A histidine on a loop of the target, a 3D domain-containing protein from Eubacterium sp., lies in the site this antibody Fv faces. Around it are further loop residues, several strand residues and a hydrophobic patch on a helix. All structures and binding effects here come from computation, and none has been measured.

Target sequence: MKKDNKTDKFKAKKKSKKKSKKKKQKKLIGNFKITAYCIHGRTASGTTTTANRTIAADPSVLPYGTEVVINGRTYVVEDTGGAIKNNRIDIYMSTYDEAIQWGVKNVDVYYAK

Starting VH and VL sequences: VH: QVQLVQSGAEVKKPGSSVKVSCKASGGSLRYFAVSWVRQAPGQGLEWMGWITAVLGRTNYAQKFQGRVIITADESSNTAYMELNSLKSEDTAVYYCAKILSEIDPDDPNTVALYLDIWGQGTMVTVSS VL: DIVLTQTPLSLPVSLGDQASISCRSSQSLLYSNGNSYLHWYLQKPGQSPKLLIYKVSNRASGVPDRFSGSGSGTDFTLKISRVEAEDLGVYFCSQGNSDMVFTFGAGTKLELK

Structure prediction before any mutation:
């Protein structure tokens, strides 16, 4: 159940990371239905959509600023909307072609820390 | 290419509501936001609000807050604009338009935003 | 709130004339990359508005090269080198911010003398 913690909870700057000593098990959050979007601009939390960082999630499930791992990449919950509820995540991508190629996937999602 | 086709003209009485549809073809509403803009006879363009169907997020111009409801249905690839408590000054052509946002390659946090594809317009006449 | 002021509001011309339309923004539209995000639309009689020029000077697809846009920051100009009958209509300048809030100038009607 234990996992390492270096979460950047707020959208602001990073803190220095703690050196991880051994292989650690990421803590599973759950299995999510994951799609992609490519609509650029200000997110619901006041940040700007950023490739390889921004995801939309239900804030009652994953609060803004939560860092998660999806397919080995770390993302930050920064966006939401009335269509993004429960175990839905939408990954922001900077291009239409990338969003189309993602499609729809059911993926295990982990806390980054 | 994306095309936007709107529902037909409407004649309404004051105090009633109107719901205009905007069906996209040649592309999915999932991948672009839709803006609504109106034009009273002989007047300029007035932004009303937008929706991102994929997120279900909306933003309304302050003038229309509380009277306008913008919705979308991904399965029918259609956006809707409903305007309530109609008055004679709401007589106008109502347009939907696709928002195109381009990321600046030198600064990905900076976007260029414009309306690249417009529907044909829907005349709404409010008369007593 | 950004205000776009167009001058003139009416521009009578003869076919073959050069025409010039001004748009001034109440706030700078200049970004750190040196670009300004000011756009022009043309609404021909009885038609929907159409994108004419985006990002100051880029012609939309199918727009003839007699149309040119220029300017930076707060001061922008649309020029037509030789007015043709198909150019008649109302020209609107516009901007959209990162919250996708759009503003339009009041329009300039290009019409025959």
């Amino acid at each position: 159940m234990k996992k390492d913690n270096k979460t950047d909870k707020f959208k602001a700057k990073k803190k220095s990371k703690k050196k991880s000593k051994k292989k650690k098990q990421k803590k599973l959050i759950g299995n999510f239905k994951i799609t992609a979007y490519c609509i650029h601009g200000r997110t619901a939390s006041g940040t700007t959509t950023t490739a390889n960082r921004t995801i939309a999630a239900d804030p009652s499930v994953l609060p803004y600023g939560t860092e998660v791992v999806i397919n080995g990449r770390t993302y930050v919950v920064e966006d939401t909307g009335g269509a993004i509820k429960n175990n839905r995540i939408d990954i922001y991508m900077s291009t239409y072609d990338e969003a189309i190629q993602w499609g729809v996937k059911n993926v295990d999602v982990y806390y980054a820390k | 290419q994306v095309q936007l086709v709107q529902s037909g003209a409407e004649v309404k009485k004051p105090g009633s509501s109107v719901k205009v549809s905007c069906k996209a073809s040649g592309g999915s509403l999932r991948y672009f936001a839709v803006s609504w803009v109106r034009q009273a006879p002989g007047q300029g363009l007035e932004w009303m609000g937008w929706i991102t169907a994929v997120l279900g997020r909306t933003n309304y111009a302050q003038k229309f807050q509380g009277r306008v409801i913008i919705t979308a249905d991904e399965s029918s690839n259609t956006a809707y604009m409903e305007l309530n408590s109609l008055k004679s000054e709401d007589t106008a052509v109502y347009y939907c338009a696709k928002i195109l946002s381009e990321i600046d390659p030198d600064d990905p946090n900076t976007v260029a935003l414009y309306l690249d594809i417009w529907g044909q317009g829907t005349m709404v006449t409010v008369s007593s | 709130d950004i205000v776009l002021t167009q001058t003139p509001l009416s521009l009578p011309v003869s076919l073959g004339d050069q025409a010039s339309i001004s748009c001034r923004s109440s706030q700078s539209l200049l970004y750190s990359n040196g670009n300004s995000y000011l756009h022009w639309y043309l609404q021909k009689p009885g038609q929907s508005p159409k994108l004419l020029i985006y990002k100051v000077s880029n012609r939309a697809s199918g727009v003839p090269d007699r149309f040119s846009g220029s300017g930076s920051g707060t001061d922008f100009t649309l020029k037509i080198s030789r007015v043709e009958a198909e150019d008649l209509g109302v020209y609107f300048c516009s901007q959209g911010n990162s919250d996708m809030v759009f503003t339009f100038g009041a329009g300039t009607k290009l019409e025959l003398k």

Numbering runs sequentially along each chain rather than following an antibody scheme. At the start, CDR-H3 rests on that histidine, target H40. CDR-H1 reaches the helix and strand residues, CDR-H2 lies along target Y37, I39 and the loop from D79 to I84, and VL D99 forms a salt bridge with target R42. Each variant is built on, and compared with, the best design so far, called the working design.

## Variant 1: VH 31

Introduced into this binder, VH Y31→W is a predicted improvement for binding. Both side chains, in CDR-H1, pack against target C38 and the helix residues Y96, A99 and I100. With the partners unchanged, the larger indole probably covers this hydrophobic patch more fully. The swap enters the working design.

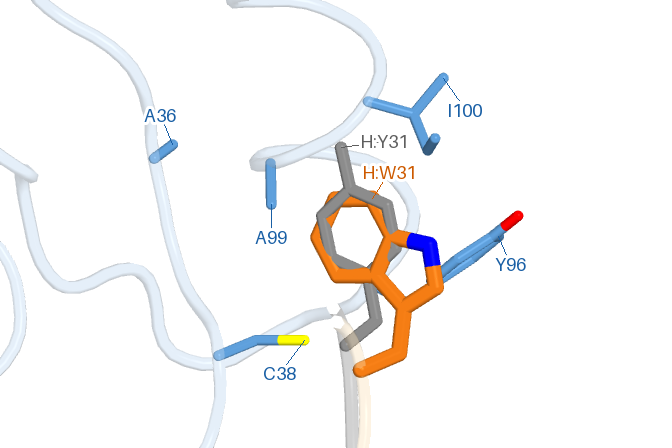
VH Y31→W, with the old side chain in gray, the new one in orange and target A36, C38, Y96, A99 and I100 in blue. Only one of the repeated predictions is pictured each time, with dashes for its possible hydrogen bonds; the text follows the consensus of the predictions, so the two can differ.

## Variant 2: VH 111

VH V111→F is predicted to tighten the binder's hold on the target. Valine at this CDR-H3 position lies against target H40 and G41. Phenylalanine keeps both and also reaches T48, which suggests that the ring fills space valine leaves open. It is carried forward.

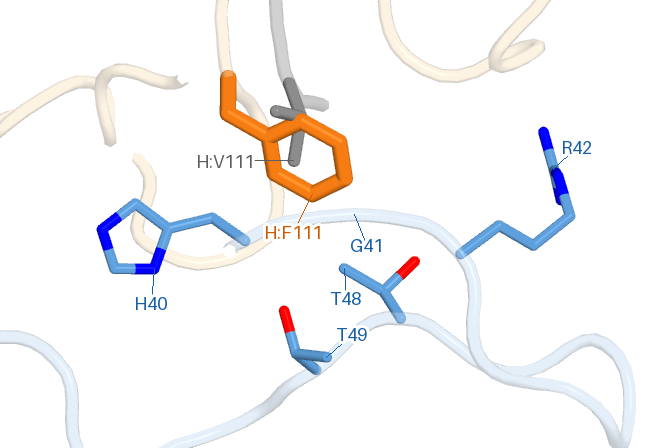
VH V111→F near target H40, G41, R42, T48 and T49.

## Variant 3: VH 52 and VH 100

For VH T52→I with VH L100→H, the computed verdict is beneficial. In CDR-H2, isoleucine meets target I39 as threonine does, and may suit that nonpolar partner better. VH 100, in CDR-H3, makes no consistent target contact either way. The gain comes even though VH R30 loses its salt bridge to target D90, and neither swap can be credited separately. Both are kept.

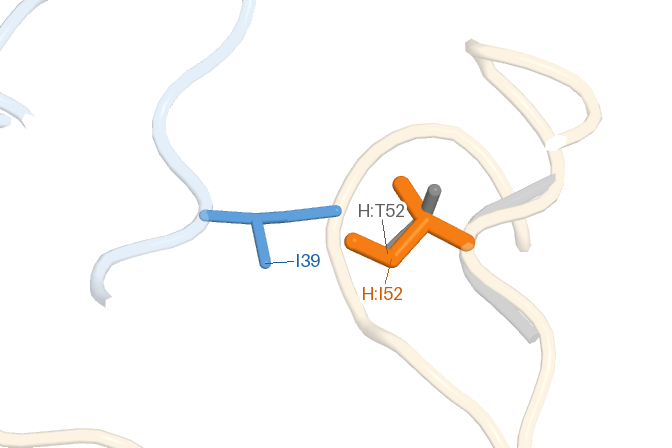
VH T52→I beside target I39.

## Variant 4: VH 31 and VH 103

Together, VH W31→Y and VH I103→T are a predicted setback. Tyrosine keeps the same partners as tryptophan but undoes the gain of variant 1, so it probably contributes. In CDR-H3, isoleucine touches target H40 and S94, whereas the smaller threonine reaches only H40. The working design is unchanged.

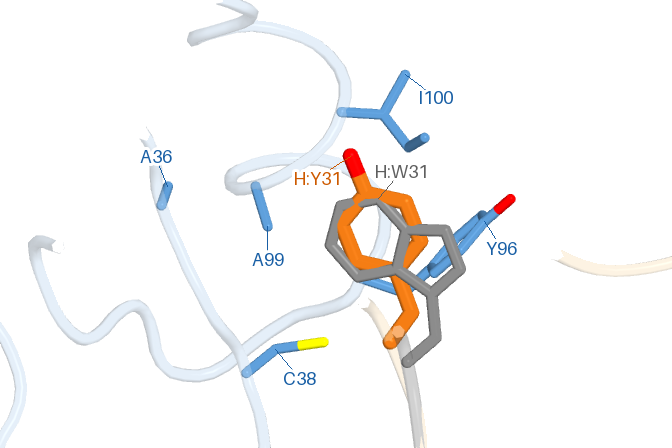
VH W31→Y among target A36, C38, Y96, A99 and I100.

## Variant 5: VH 55

VH L55→P leaves the modelled hold much looser. This CDR-H2 leucine packs against target Y37, I84 and D90, while its backbone hydrogen-bonds to G82 and A83. Proline retains the backbone pairing and trades D90 for A56 and T80, and several CDR-H3 packing contacts disappear. Its rigid ring may fit poorly here and shift the binder. Leucine stays.

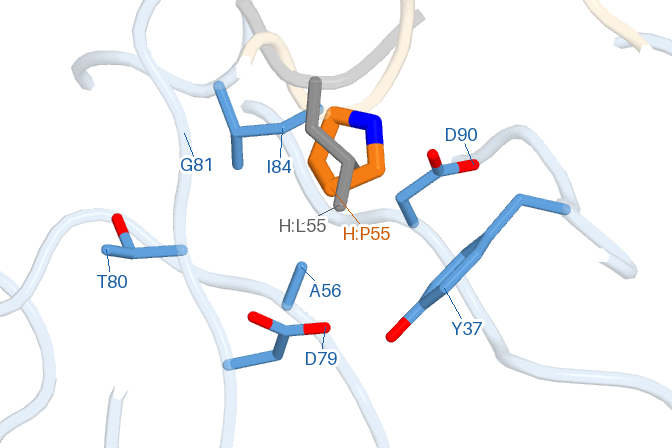
VH L55→P with target Y37, A56, D79, T80, G81, I84 and D90.

## Variant 6: VH 57

The predicted verdict on VH R57→K is detrimental. Arginine, in CDR-H2, forms a salt bridge with target D79, hydrogen-bonds to the backbone of R42 and lies against T43 and A44. Lysine preserves both polar links but loses the packing, so the broad, flat guanidinium group seems to offer more than charge. The swap is dropped.

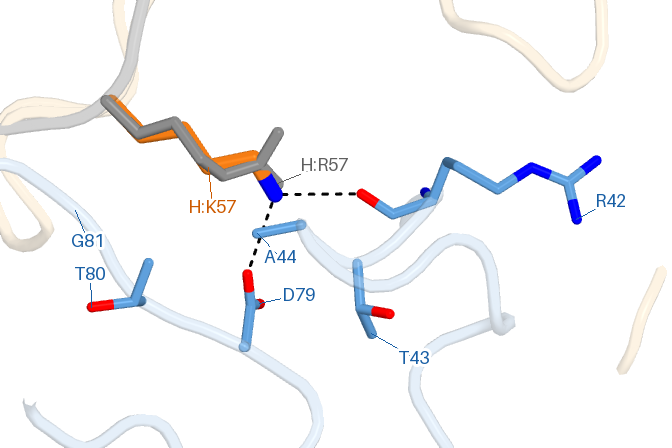
VH R57→K with target R42, T43, A44, D79, T80 and G81.

## Variant 7: VH 113

In this binder, VH L113→Y is a neutral change for predicted binding. The CDR-H3 leucine only grazes target H40, while tyrosine hydrogen-bonds to its backbone. However, VH S101 loses its own bond to that backbone and its packing on H40, so the effects may cancel. The working design keeps leucine.

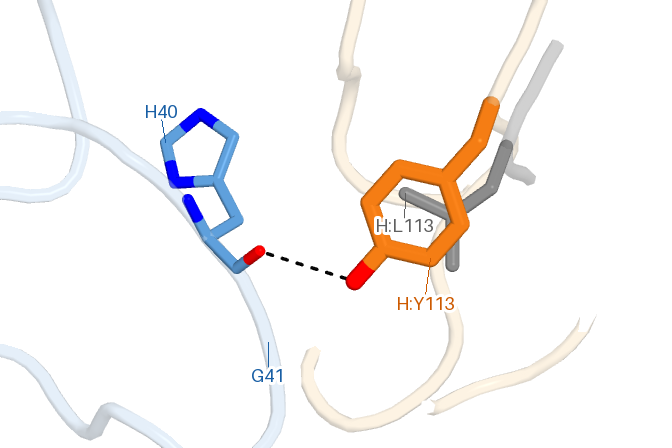
VH L113→Y next to target H40 and G41.

## Variant 8: VH 30 and VH 54

VH R30→S with VH V54→R is expected to loosen the hold. In the working design, both positions only skim the target, around its strand residues and I39. Serine remains marginal, and the new CDR-H2 arginine gains a hydrogen bond to the backbone of target A36. VL D99 loses its packing against target R42, but the contacts do not show which swap is costly. Neither is kept.

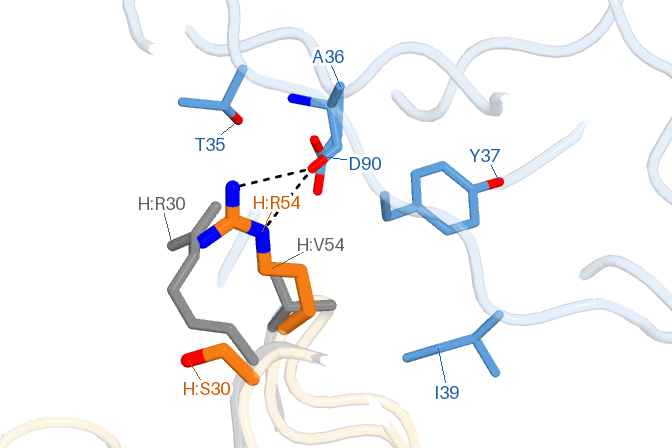
VH V54→R and VH R30→S near target T35, A36, Y37, I39 and D90.

## Variant 9: VH 31 and VL 98

The variant with VH W31→M and VL S98→W is computed to be detrimental. Methionine still meets target Y96, A99 and I100 but misses C38. In CDR-L3, a backbone hydrogen bond to target R42 gives way to packing by the new tryptophan, and CDR-H3 sheds some contacts too. Either swap could be responsible, and both are discarded.

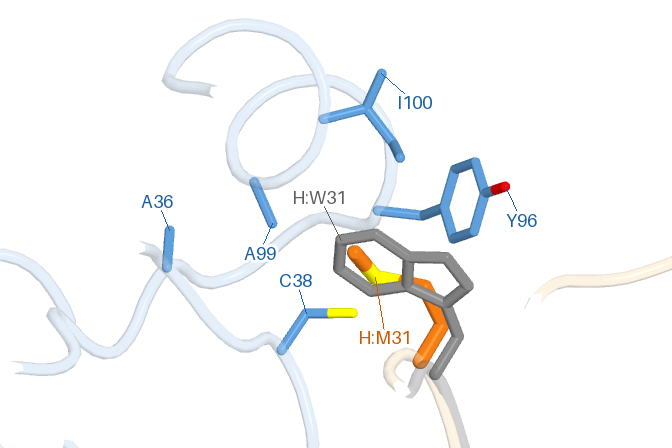
VH W31→M among target A36, C38, Y96, A99 and I100.

## Variant 10: VH 57

Introduced into the working design, VH R57→G is a large predicted setback. Glycine merely brushes target G81 and G82. The salt bridge to D79, the bond to the R42 backbone and the packing on T43 and A44 all go, which probably explains why it fares worse than lysine. Arginine stays.

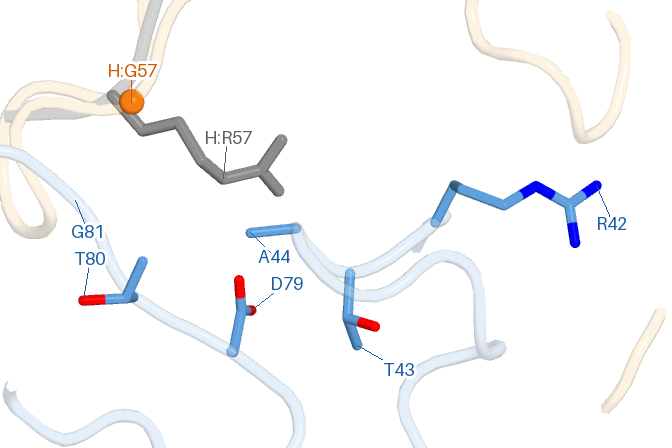
VH R57→G with target R42, T43, A44, D79, T80 and G81.

## Variant 11: VH 31 and VH 57

VH W31→M with VH R57→W leaves the predicted hold far weaker. Methionine again misses target C38. Tryptophan at VH 57 covers T43 and A44 but makes neither of arginine's polar links, to D79 and R42. Packing alone seems a poor substitute, although the accompanying swap clouds that reading. The pair is not kept.

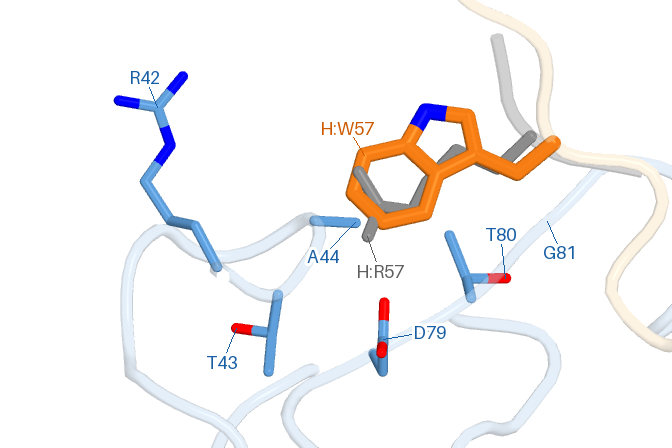
VH R57→W with target R42, T43, A44, D79, T80 and G81.

## Variant 12: VH 32 and VH 57

For VH F32→L with VH R57→N, the modelled verdict is strongly detrimental. VH 32, in CDR-H1, makes only glancing contact with target I39 either way. The short, neutral asparagine bonds to the backbone of target T80 and rests on G81, giving up all of arginine's contacts. That is the likelier cause, given variant 10, but it is not isolated. Both swaps are dropped.

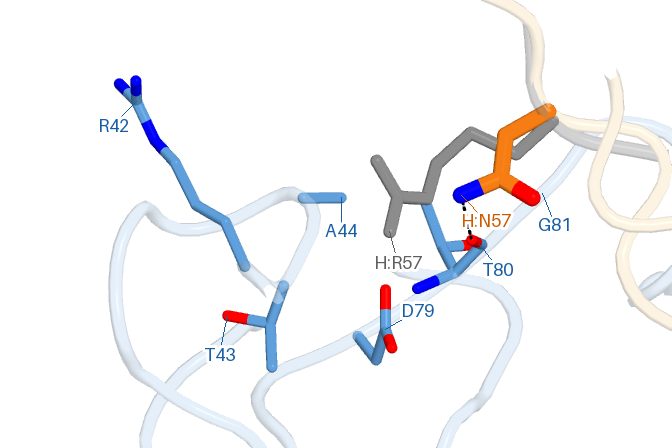
VH R57→N with target R42, T43, A44, D79, T80 and G81.

## Variant 13: VH 57

On its own, VH R57→H is a major setback for predicted binding. Of arginine's partners, histidine keeps only target A44. Shorter and mostly uncharged at neutral pH, it appears unable to link D79 with the R42 backbone. VH R30 regains its salt bridge to target D90, which does not compensate. The working design stands.

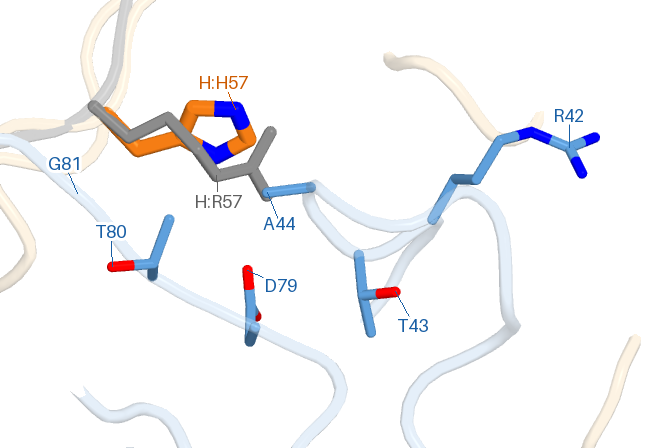
VH R57→H with target R42, T43, A44, D79, T80 and G81.

## Variant 14: VH 56

VH G56→L leaves the computed hold about as it was. The backbone hydrogen bond from this CDR-H2 position to target G82 survives, and leucine adds packing on G82 and A83. There is room for a side chain, though the contacts do not explain why it brings no gain. Glycine is retained.

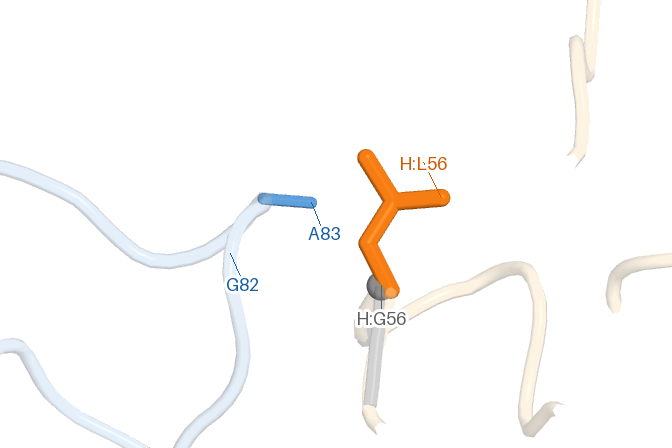
VH G56→L beside target G82 and A83.

## Variant 15: VH 55

The prediction for VH L55→Y is strongly detrimental. The complex cannot be modelled with confidence, so the new contacts are unknown. Tyrosine may be too bulky for the space leucine occupies among target Y37, I84 and D90, but this is conjecture. The swap is set aside.

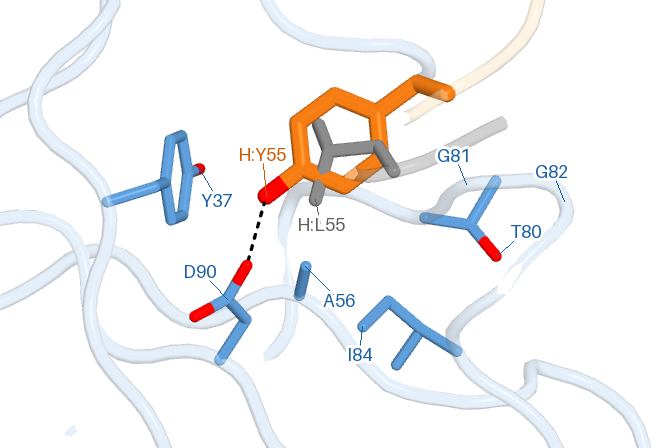
VH L55→Y with target Y37, A56, T80, G81, G82, I84 and D90.

## Variant 16: VH 31

In this binder, VH W31→I is a large setback for expected binding. Isoleucine touches only target Y96, losing C38, A99 and I100. Being hydrophobic is apparently not enough, as a short, branched side chain does not span the patch. Tryptophan stays.

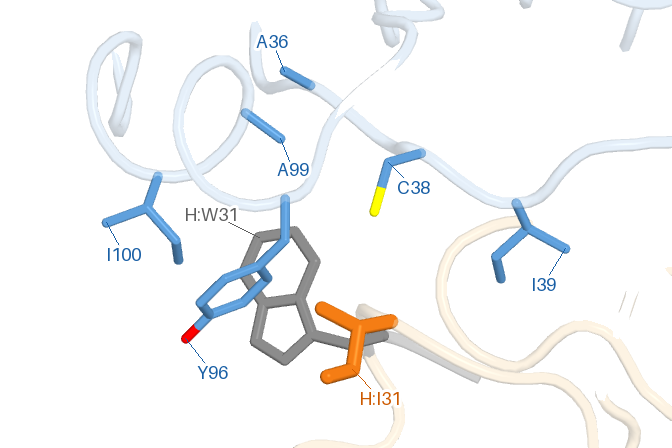
VH W31→I among target A36, C38, I39, Y96, A99 and I100.

## Variant 17: VH 30

VH R30→K is predicted to leave the hold looser. Arginine at this CDR-H1 position lightly touches target T35, A36 and I39, and lysine just the last two. Elsewhere, VL S98 loses its backbone bond to target R42. The faint local contacts do not readily explain the result, and the swap is not kept.

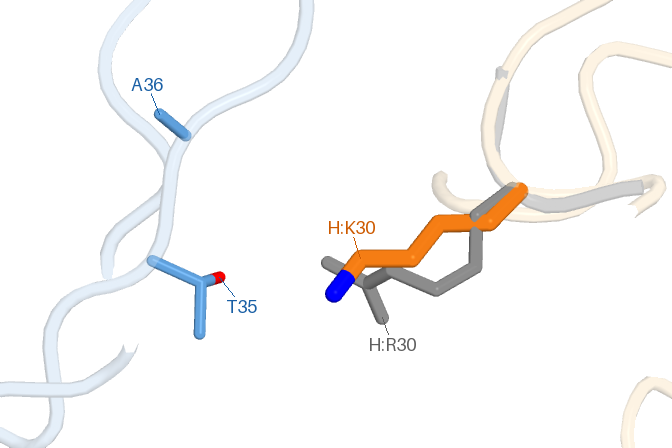
VH R30→K near target T35 and A36.

## The resulting design

The best design overall is variant 3, carrying VH Y31→W, T52→I, L100→H and V111→F. It is predicted to bind far better than the starting design, and its interface is modelled with confidence.

Final VH and VL sequences: VH: QVQLVQSGAEVKKPGSSVKVSCKASGGSLRWFAVSWVRQAPGQGLEWMGWIIAVLGRTNYAQKFQGRVIITADESSNTAYMELNSLKSEDTAVYYCAKIHSEIDPDDPNTFALYLDIWGQGTMVTVSS VL: DIVLTQTPLSLPVSLGDQASISCRSSQSLLYSNGNSYLHWYLQKPGQSPKLLIYKVSNRASGVPDRFSGSGSGTDFTLKISRVEAEDLGVYFCSQGNSDMVFTFGAGTKLELK

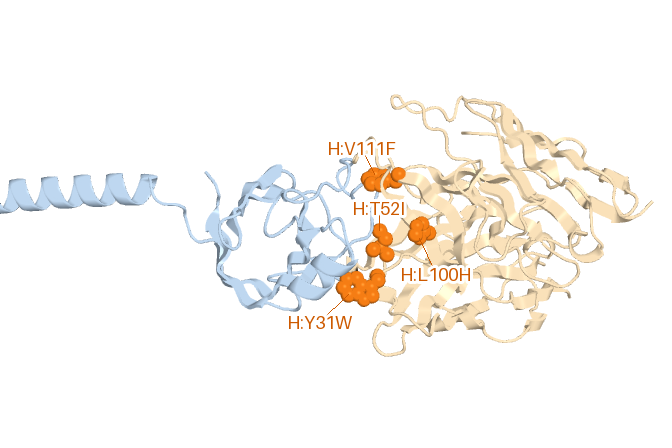
The whole final complex, with the target in pale blue, the binder in pale orange and side chains that differ from the start as orange spheres.

## What the target wants

The predictions favor a large aromatic at VH 31, with tryptophan the best of those tried, to cover target C38, Y96, A99 and I100. At VH 57 they favor arginine, which combines a salt bridge to target D79, a hydrogen bond to the R42 backbone and packing on T43 and A44. Leucine suits VH 55, between target Y37, I84 and D90, with the backbone of VH 55 and 56 paired to the target's G82–A83 stretch.

Around target H40, they favor phenylalanine at VH 111, which extends to T48. The best design also has VH S101 and I103 on H40, VH I52 on target I39, and VL S98 and D99 holding target R42, although the separate worth of these is untested.

The predictions argue against smaller side chains at VH 31, proline or tyrosine at VH 55, and replacing the arginine at VH 57 or VH 30, even with lysine. Added contacts at VH 56 and VH 113 bring no predicted gain.